The target is a putative pyridoxamine 5'-phosphate oxidase domain from an Anaerolineaceae bacterium.

Target sequence: MSQSLSNSSIQDSLKYINVETYRRSGDGVQTPVWFVSSGGVYFILTRGDSGKVKRLHHNQAMKVAPCKMDGEVIGDWFEAEGTFVESEESVKAIKGLFDEKYGPLSRITNLFSRLQRKKRVFIKVTPKKL

Starting nanobody, numbered sequentially along the chain: QVQLQESGGGLVQAGGSLRLSCAASGTTYRIINMGWYRQAPGKERELVAGIFNGRIIIYADSVKGRFTISRDNAKNTVYLQMNSLKPEDTAVYYCAVLVTSAKYYELYQEYWGQGTQVTVSS

Predicted starting complex, target first:
Amino acid sequence: MSQSLSNSSIQDSLKYINVETYRRSGDGVQTPVWFVSSGGVYFILTRGDSGKVKRLHHNQAMKVAPCKMDGEVIGDWFEAEGTFVESEESVKAIKGLFDEKYGPLSRITNLFSRLQRKKRVFIKVTPKKL
Amino acid sequence: QVQLQESGGGLVQAGGSLRLSCAASGTTYRIINMGWYRQAPGKERELVAGIFNGRIIIYADSVKGRFTISRDNAKNTVYLQMNSLKPEDTAVYYCAVLVTSAKYYELYQEYWGQGTQVTVSS
């Protein structure tokens, strides 16, 4: 039985993926994030001042797996690369995907999340191979 | 996975009282907001009363002085005491909670009850 390539298909109905990004030492750090899937790639939304953003500026390699909100992995890891989304056109389109998946939030979440807002960035996650 | 158990709805005459309960279970996450929303036919769901960030209480203007929200932290249960009920309080009442991971606080998840009907006859 050969699963030679990791399963890189994560259902968009899931809410979180765990991403492993790497320190300069090579040590991996796993953090759960919100994501959307589109066209064979994924996009993640995270704080711009996070450790994972700093690590990805240094090394774009990553591993990805579906997970629960607390980071508990519930599926297979696969290799990917993370690149930052910078053009205004791409940011607008990707924000639209996140708004569709996560944006029609209840009024209860809307009230609390306004108090917790931080500058966010989008990262394009491209599975490395078949 | 959070389970919400709602109870206390029903039919009551105008001027009467009902007490709604909502018990949350099945989570290791922190519950940071609990509250009640309602939706009448043809209208959008609206906040009735909520306890936010563990201590901030907010009421809709239409229910101030008549409704009281409270909670029992040991049971993860929120209550809504509804007094002096009016026909315009008729709606499906939904319990809602917001949870967050203590480790990854930028992520959150909302959960909603299935709703309980409150009908106030004149």
């Amino acid at each position: 039985m050969s699963q030679s390539l990791s399963n890189s298909s994560i259902q968009d109905s899931l809410k979180y993926i765990n991403v492993e990004t790497y320190r300069r030492s090579g040590d991996g750090v796993q953090t759960p994030v919100w994501f959307v899937s589109s066209g064979g790639v994924y996009f993640i939304l995270t704080r711009g001042d996070s450790g994972k953003v700093k690590r990805l500026h240094h090394n774009q390699a990553m591993k990805v797996a579906p997970c629960k909100m607390d980071g508990e992995v519930i599926g297979d890891w696969f290799e990917a690369e993370g690149t930052f989304v910078e053009s205004e056109e791409s940011v607008k389109a990707i924000k639209g995907l996140f708004d569709e998946k996560y944006g029609p939030l209840s009024r209860i979440t809307n009230l609390f999340s306004r108090l917790q807002r931080k500058k966010r960035v989008f990262i394009k996650v491209t599975p490395k191979k078949l | 996975q959070v389970q919400l158990q709602e109870s206390g709805g029903g039919l009551v005459q105008a001027g009467g009282s009902l007490r709604l309960s909502c018990a949350a279970s099945g989570t290791t996450y922190r519950i940071i907001n609990m509250g009640w929303y309602r939706q009448a036919p043809g209208k959008e769901r609206e906040l009735v009363a909520g306890i936010f960030n563990g201590r901030i209480i907010i009421y809709a203007d239409s229910v101030k002085g008549r409704f009281t929200i409270s909670r029992d932290n040991a049971k993860n249960t929120v209550y809504l005491q509804m007094n002096s009920l009016k026909p315009e309080d008729t709606a499906v009442y939904y319990c809602a909670v917001l949870v967050t991971s203590a480790k990854y606080y930028e992520l959150y998840q909302e959960y909603w009850g299935q709703g309980t009907q409150v009908t106030v006859s004149s």

Every structure and binding effect here is a model's best estimate, and none has been measured.

The first design carries L98H in CDR3, where the leucine touches target T109. In this variant, predicted recognition of the target is intact, and the starting sequence remains the template. H98 meets target L105 instead. Binder I56 and Y108 gain contacts while Y104 and L107 lose some, so the changes may cancel.

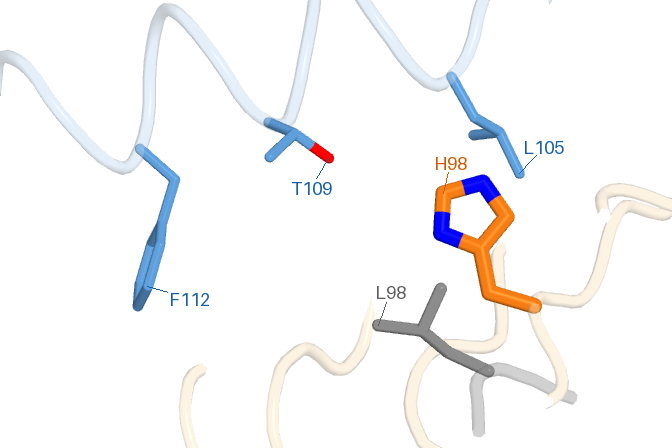
L98H near target L105, T109 and F112, with the old side chain gray, the new one orange and target residues blue. In every panel, a dashed line is a polar contact in that particular model; some don't hold up in repeat predictions, and the text doesn't count them.

Next come I58S, L98M and L107I together. I58 in CDR2 has no steady contact, L98 touches target T109, and CDR3's L107 sits among target Y16, P32, V33, W34 and M69. The variant shows better predicted binding and becomes the template. S58 stays clear of the target, M98 reaches target I108, and I107 keeps the leucine's partners. Closer hydrophobic packing is plausible, but no single mutation can take the credit.

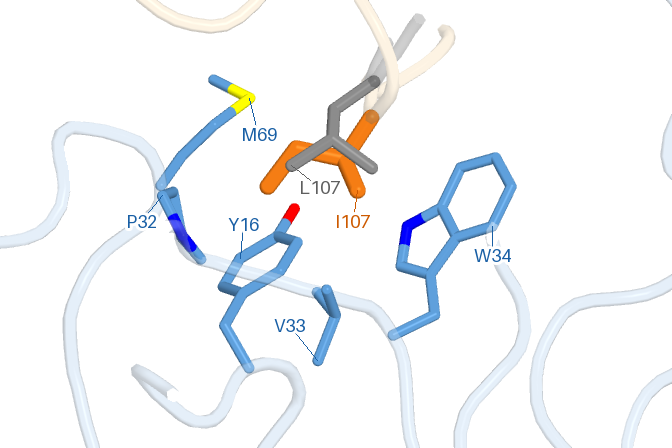
L107I among target Y16, P32, V33, W34 and M69.

Q109A shortens a CDR3 glutamine that hydrogen-bonds to target Y16 and rests against M69. Modelling places it far below the template. No reliable bound arrangement emerges. Alanine has neither the amide nor the reach, and both may help secure the loop.

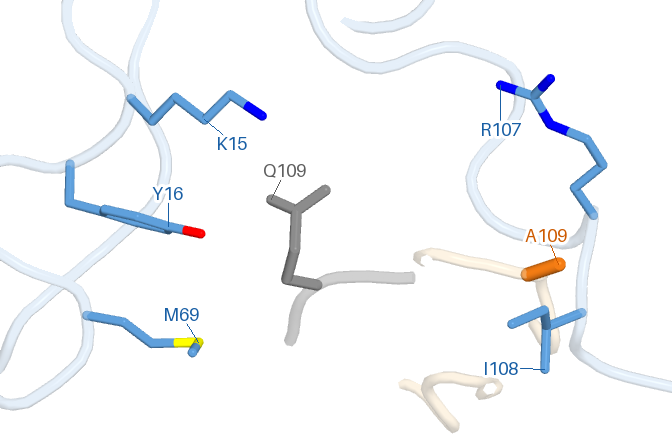
Q109A laid onto the template's pose, near target K15, Y16 and M69.

The next design combines Y29F, E106D and I107L. Y29 in CDR1 touches target M69 and D70, and I107 occupies the pocket around target W34. E106 in CDR3 hydrogen-bonds to target T46 and the R47 backbone, and forms a salt bridge with K52. If these mutations are made, binding is likely to be poorer. The model cannot place the variant with confidence. Aspartate may be too short for glutamate's partners, though the effects cannot be separated.

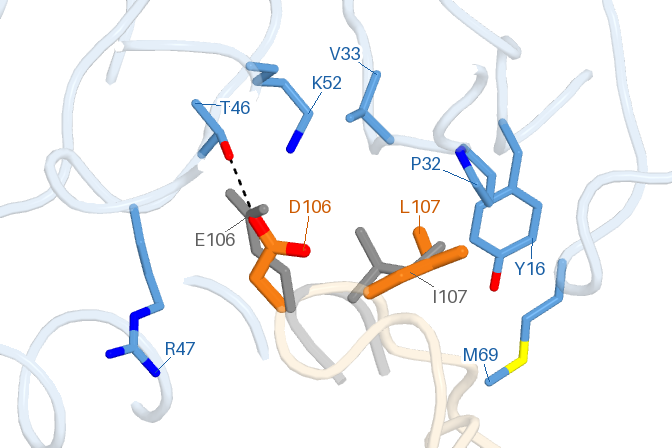
I107L and E106D with target Y16, P32, V33, T46, R47, K52 and M69.

E106Q changes only that glutamate, removing the charge that pairs with target K52 while keeping the length. Its expected effect is to reduce binding. Q106 keeps the hydrogen bond to target T46 but loses R47 and K52, suggesting that this basic patch favors a negative charge.

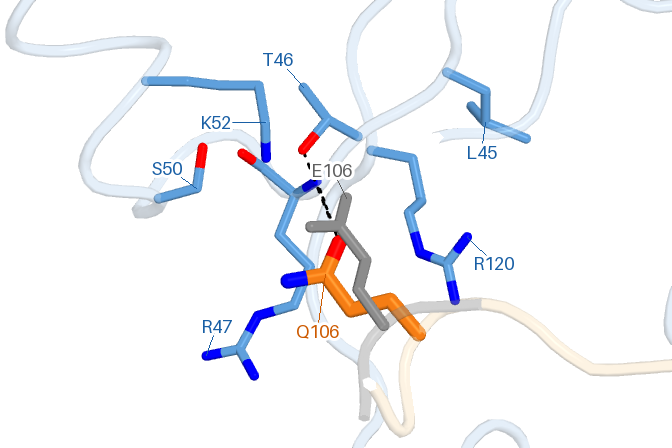
E106Q beside target T46, R47 and K52.

Y108L replaces a CDR3 tyrosine lying against target W34. In this variant, predicted recognition is far poorer, and the binding geometry becomes uncertain. Leucine is hydrophobic, but probably cannot substitute for a broad, flat ring beside the tryptophan.

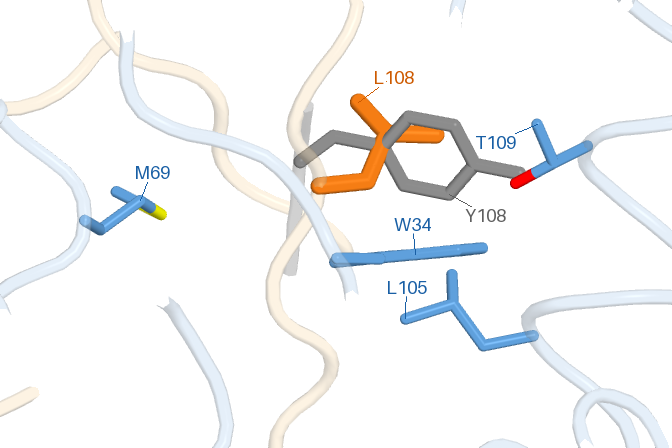
Y108L near target W34, M69, L105 and T109.

V97Y, S101V and I107Y all fall in CDR3. V97 has no steady target contact, S101 touches target D70, and I107 fills the W34 pocket. The variant shows far poorer predicted binding, with no dependable placement. Tyrosine could crowd the pocket or, at 97, disturb the loop's base, and valine removes a hydroxyl near an aspartate. Any of these could contribute.

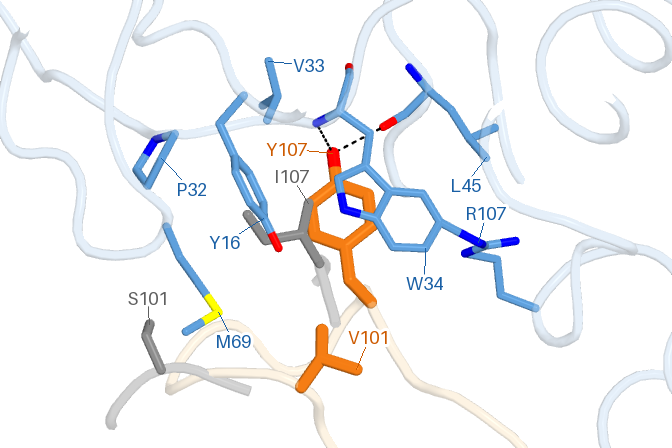
I107Y and S101V with target Y16, P32, V33, W34 and M69.

I107W alone puts the largest side chain where isoleucine meets target Y16, P32, V33, W34 and M69. The prediction places it below the template and leaves its position on the target unresolved. The pocket probably suits a compact aliphatic group better than a bulky ring system.

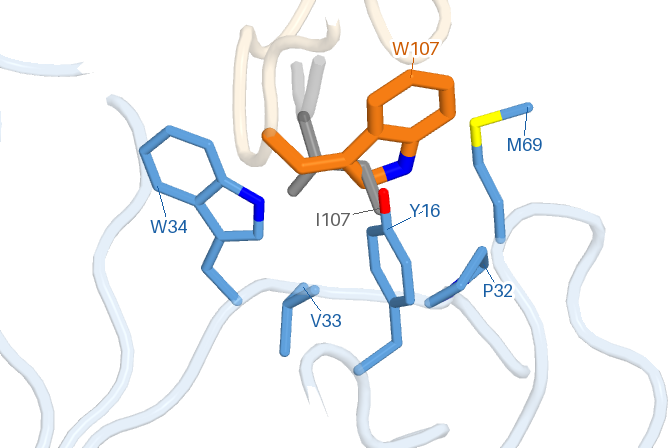
I107W with target Y16, P32, V33, W34 and M69.

V97I adds one carbon to a CDR3 residue that makes no lasting contact with the target. With this mutation, binding is likely to be comparable, and the template stays. I97 also remains off the interface, which may explain the tolerance. Binder R45 approaches the like-charged target R107 without evident cost.

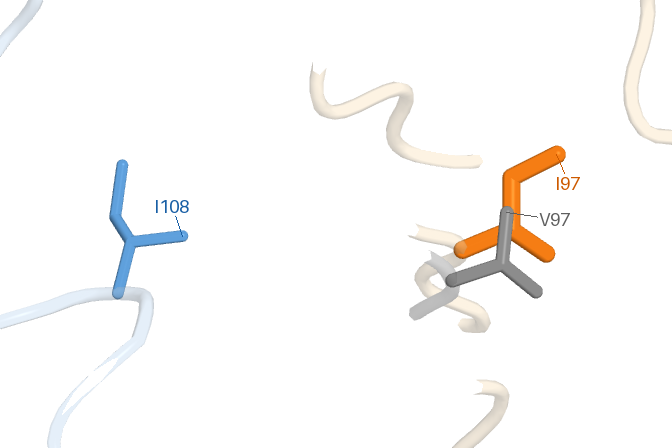
V97I with target I108.

Y29I exchanges the CDR1 ring touching target M69 and D70 for a shorter, branched side chain. It is expected to reduce binding relative to the template. I29 holds no steady contact, so tyrosine's reach seems useful here.

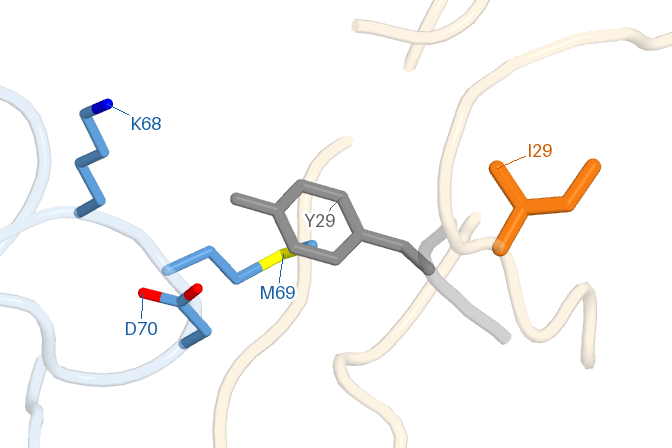
Y29I near target K68, M69 and D70.

E110L replaces a CDR3 glutamate that only grazes target I108. In this variant, predicted recognition is far better, and it becomes the template. L110 nestles against target P104, L105 and I108, a nonpolar helical surface that offers a carboxylate little and that leucine can presumably shield from water. Binder N33 and N53 also gain contact with target F112, and S58 with L115, although Y29 loses target D70.

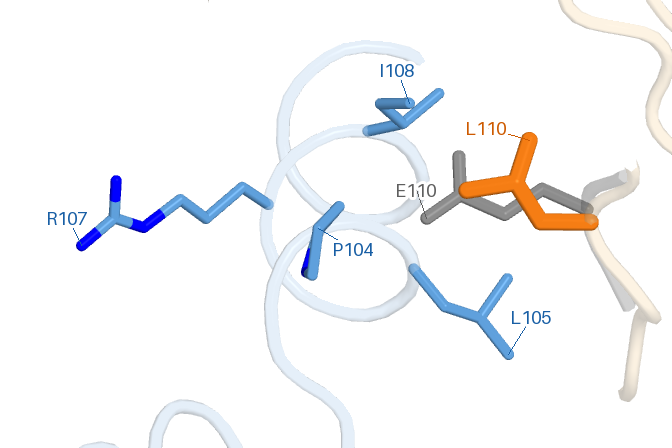
E110L beside target P104, L105, R107 and I108.

S101N, I107L and Q109D follow in CDR3. In the template, S101 brushes target M69, Q109 rests against it, and I107 sits in the W34 pocket. The variant shows far poorer predicted binding. Yet N101 touches target D70, L107 keeps the pocket contacts, and D109 forms a salt bridge with target K15 and a hydrogen bond to Y16. Binder Y108 loses target W34 and S58 loses L115. That lost packing may outweigh the polar gains, but the responsible mutation is unknown.

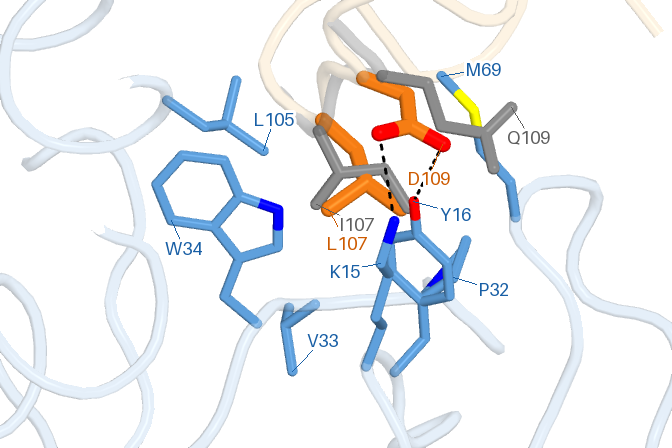
I107L and Q109D with target K15, Y16, P32, V33, W34 and M69.

Y104K replaces a CDR3 ring that lies against target T31, P32 and D70. Modelling places it above the template, which it now replaces. K104 itself makes no steady contact. However, binder S101 gains a hydrogen bond to the target M69 backbone and a contact with D70, while E106 loses target T46 and forms a salt bridge with R47. The benefit may be indirect, with the loop settling better without the ring.

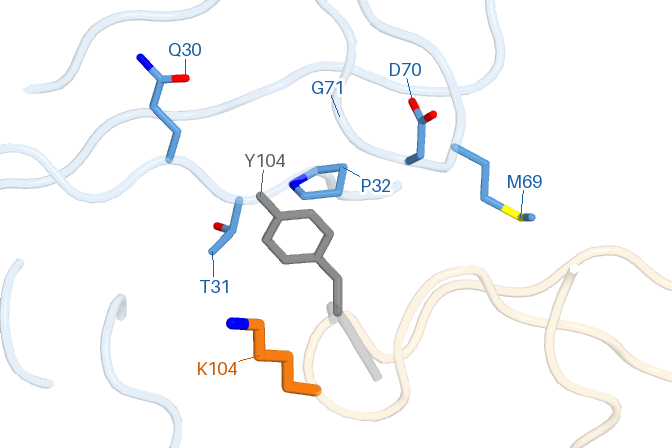
Y104K near target T31, P32, M69 and D70.

F52Y adds a hydroxyl to the CDR2 phenylalanine touching target L111, F112 and L115. If it is made, binding is likely to be poorer. Y52 loses target L111, and binder S58 loses L115. A polar tip probably sits badly on this greasy helix face.

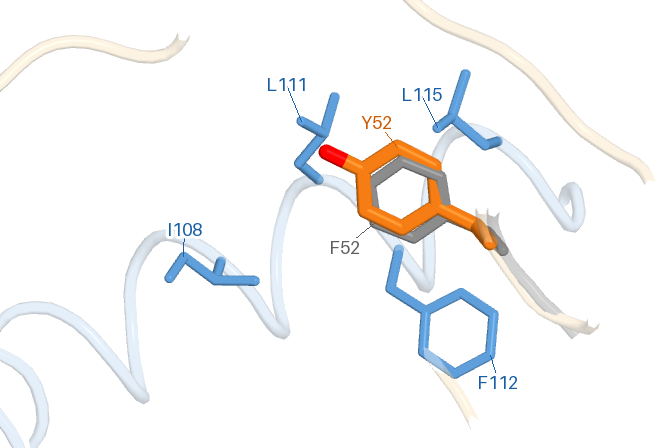
F52Y against target I108, L111, F112 and L115.

I107H introduces a polar ring where isoleucine contacts target Y16, P32, V33, W34 and M69. Its expected effect is a large reduction in binding. H107 hydrogen-bonds to the target backbone at P32 and M69 but loses V33. Those bonds apparently do not repay burying polar atoms and giving up the aliphatic fit.

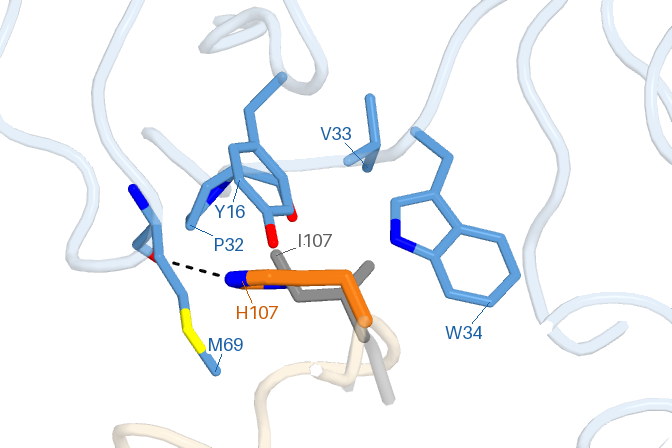
I107H among target Y16, P32, V33, W34 and M69.

V99Y enlarges a CDR3 residue that just reaches target M69. In this variant, predicted recognition is poorer. Y99 makes fuller contact with that methionine, and binder E106 regains target T46, so the contacts do not explain the decline.

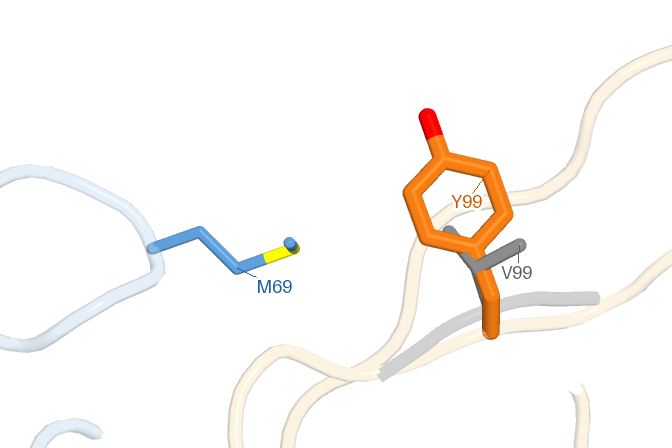
V99Y beside target M69.

N33Q, F52I and L110N alter one position in each CDR. N33 touches target F112, F52 meets target L111, F112 and L115, and L110 covers target P104, L105 and I108. The variant shows far poorer predicted binding. The nanobody shifts, with Q33 moving to target L111, I52 keeping its partners and N110 only skimming target T109. Binder N53, S58 and M98 lose their helix contacts, while Y105, E106 and Q109 gain contacts. Losing the leucine is a likely contributor given E110L, though this design does not isolate it.

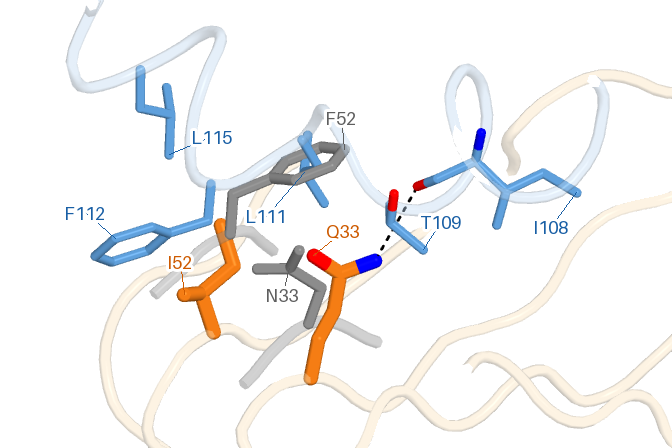
F52I and N33Q with target I108, T109, L111, F112 and L115.

Y108N puts a small amide in place of the CDR3 ring, which now touches target W34, T109 and F112. The prediction places it far below the template, without a trustworthy bound structure. Together with Y108L, this suggests that neither polarity nor hydrophobicity alone replaces the aromatic side chain.

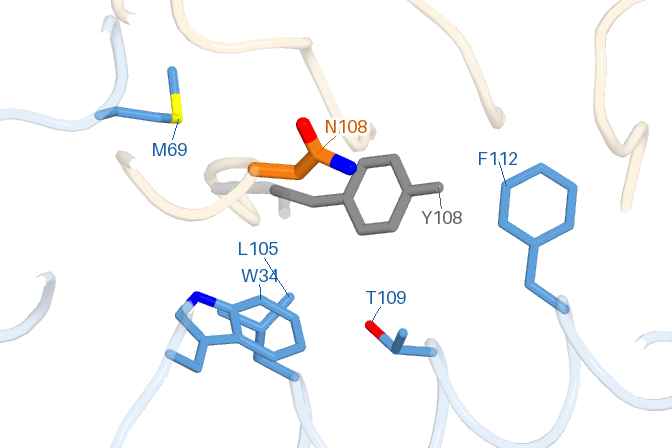
Y108N laid onto the template's pose, near target W34, T109 and F112.

The best design carries I58S, L98M, Y104K, L107I and E110L. It is predicted to bind far better than the starting nanobody, with a confidently modelled interface.

Final sequence: QVQLQESGGGLVQAGGSLRLSCAASGTTYRIINMGWYRQAPGKERELVAGIFNGRIISYADSVKGRFTISRDNAKNTVYLQMNSLKPEDTAVYYCAVMVTSAKKYEIYQLYWGQGTQVTVSS

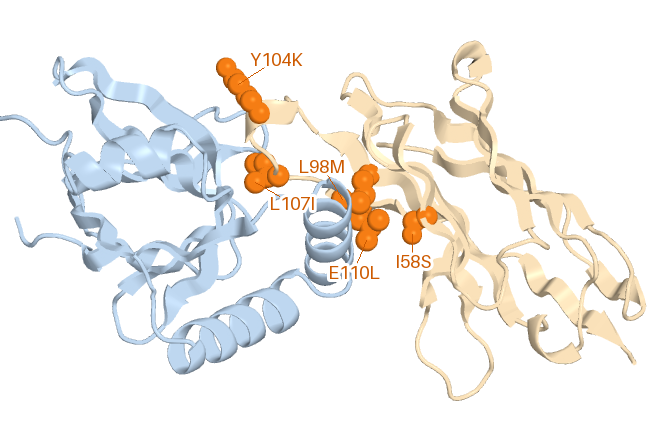
The final complex, with the target pale blue, the binder pale orange and side chains that differ from the start as orange spheres.

The predictions favor a binder that joins two largely hydrophobic areas of this target. The pocket formed by target Y16, P32, V33, W34 and M69 takes a compact aliphatic residue at binder 107, with tyrosine beside it at 108. The target helix favors leucine at binder 110 against P104, L105 and I108, and phenylalanine over tyrosine at binder 52 against L111, F112 and L115. Binder Y37, M98 and W112 also cover target I108.

Around these areas, the predictions favor glutamate at binder 106, which ends up paired with target R47 and K118, and the reach of Y29 and Q109 toward target M69. Lysine does better than tyrosine at binder 104 despite making no steady contact. They argue against large or polar rings at 107, removing the ring at 108, shortening 29 or 109, neutralizing 106, adding bulk at 99, and placing polar groups against the helix's nonpolar face. Extra hydrogen bonds or salt bridges do not ensure better predicted binding when hydrophobic packing is lost.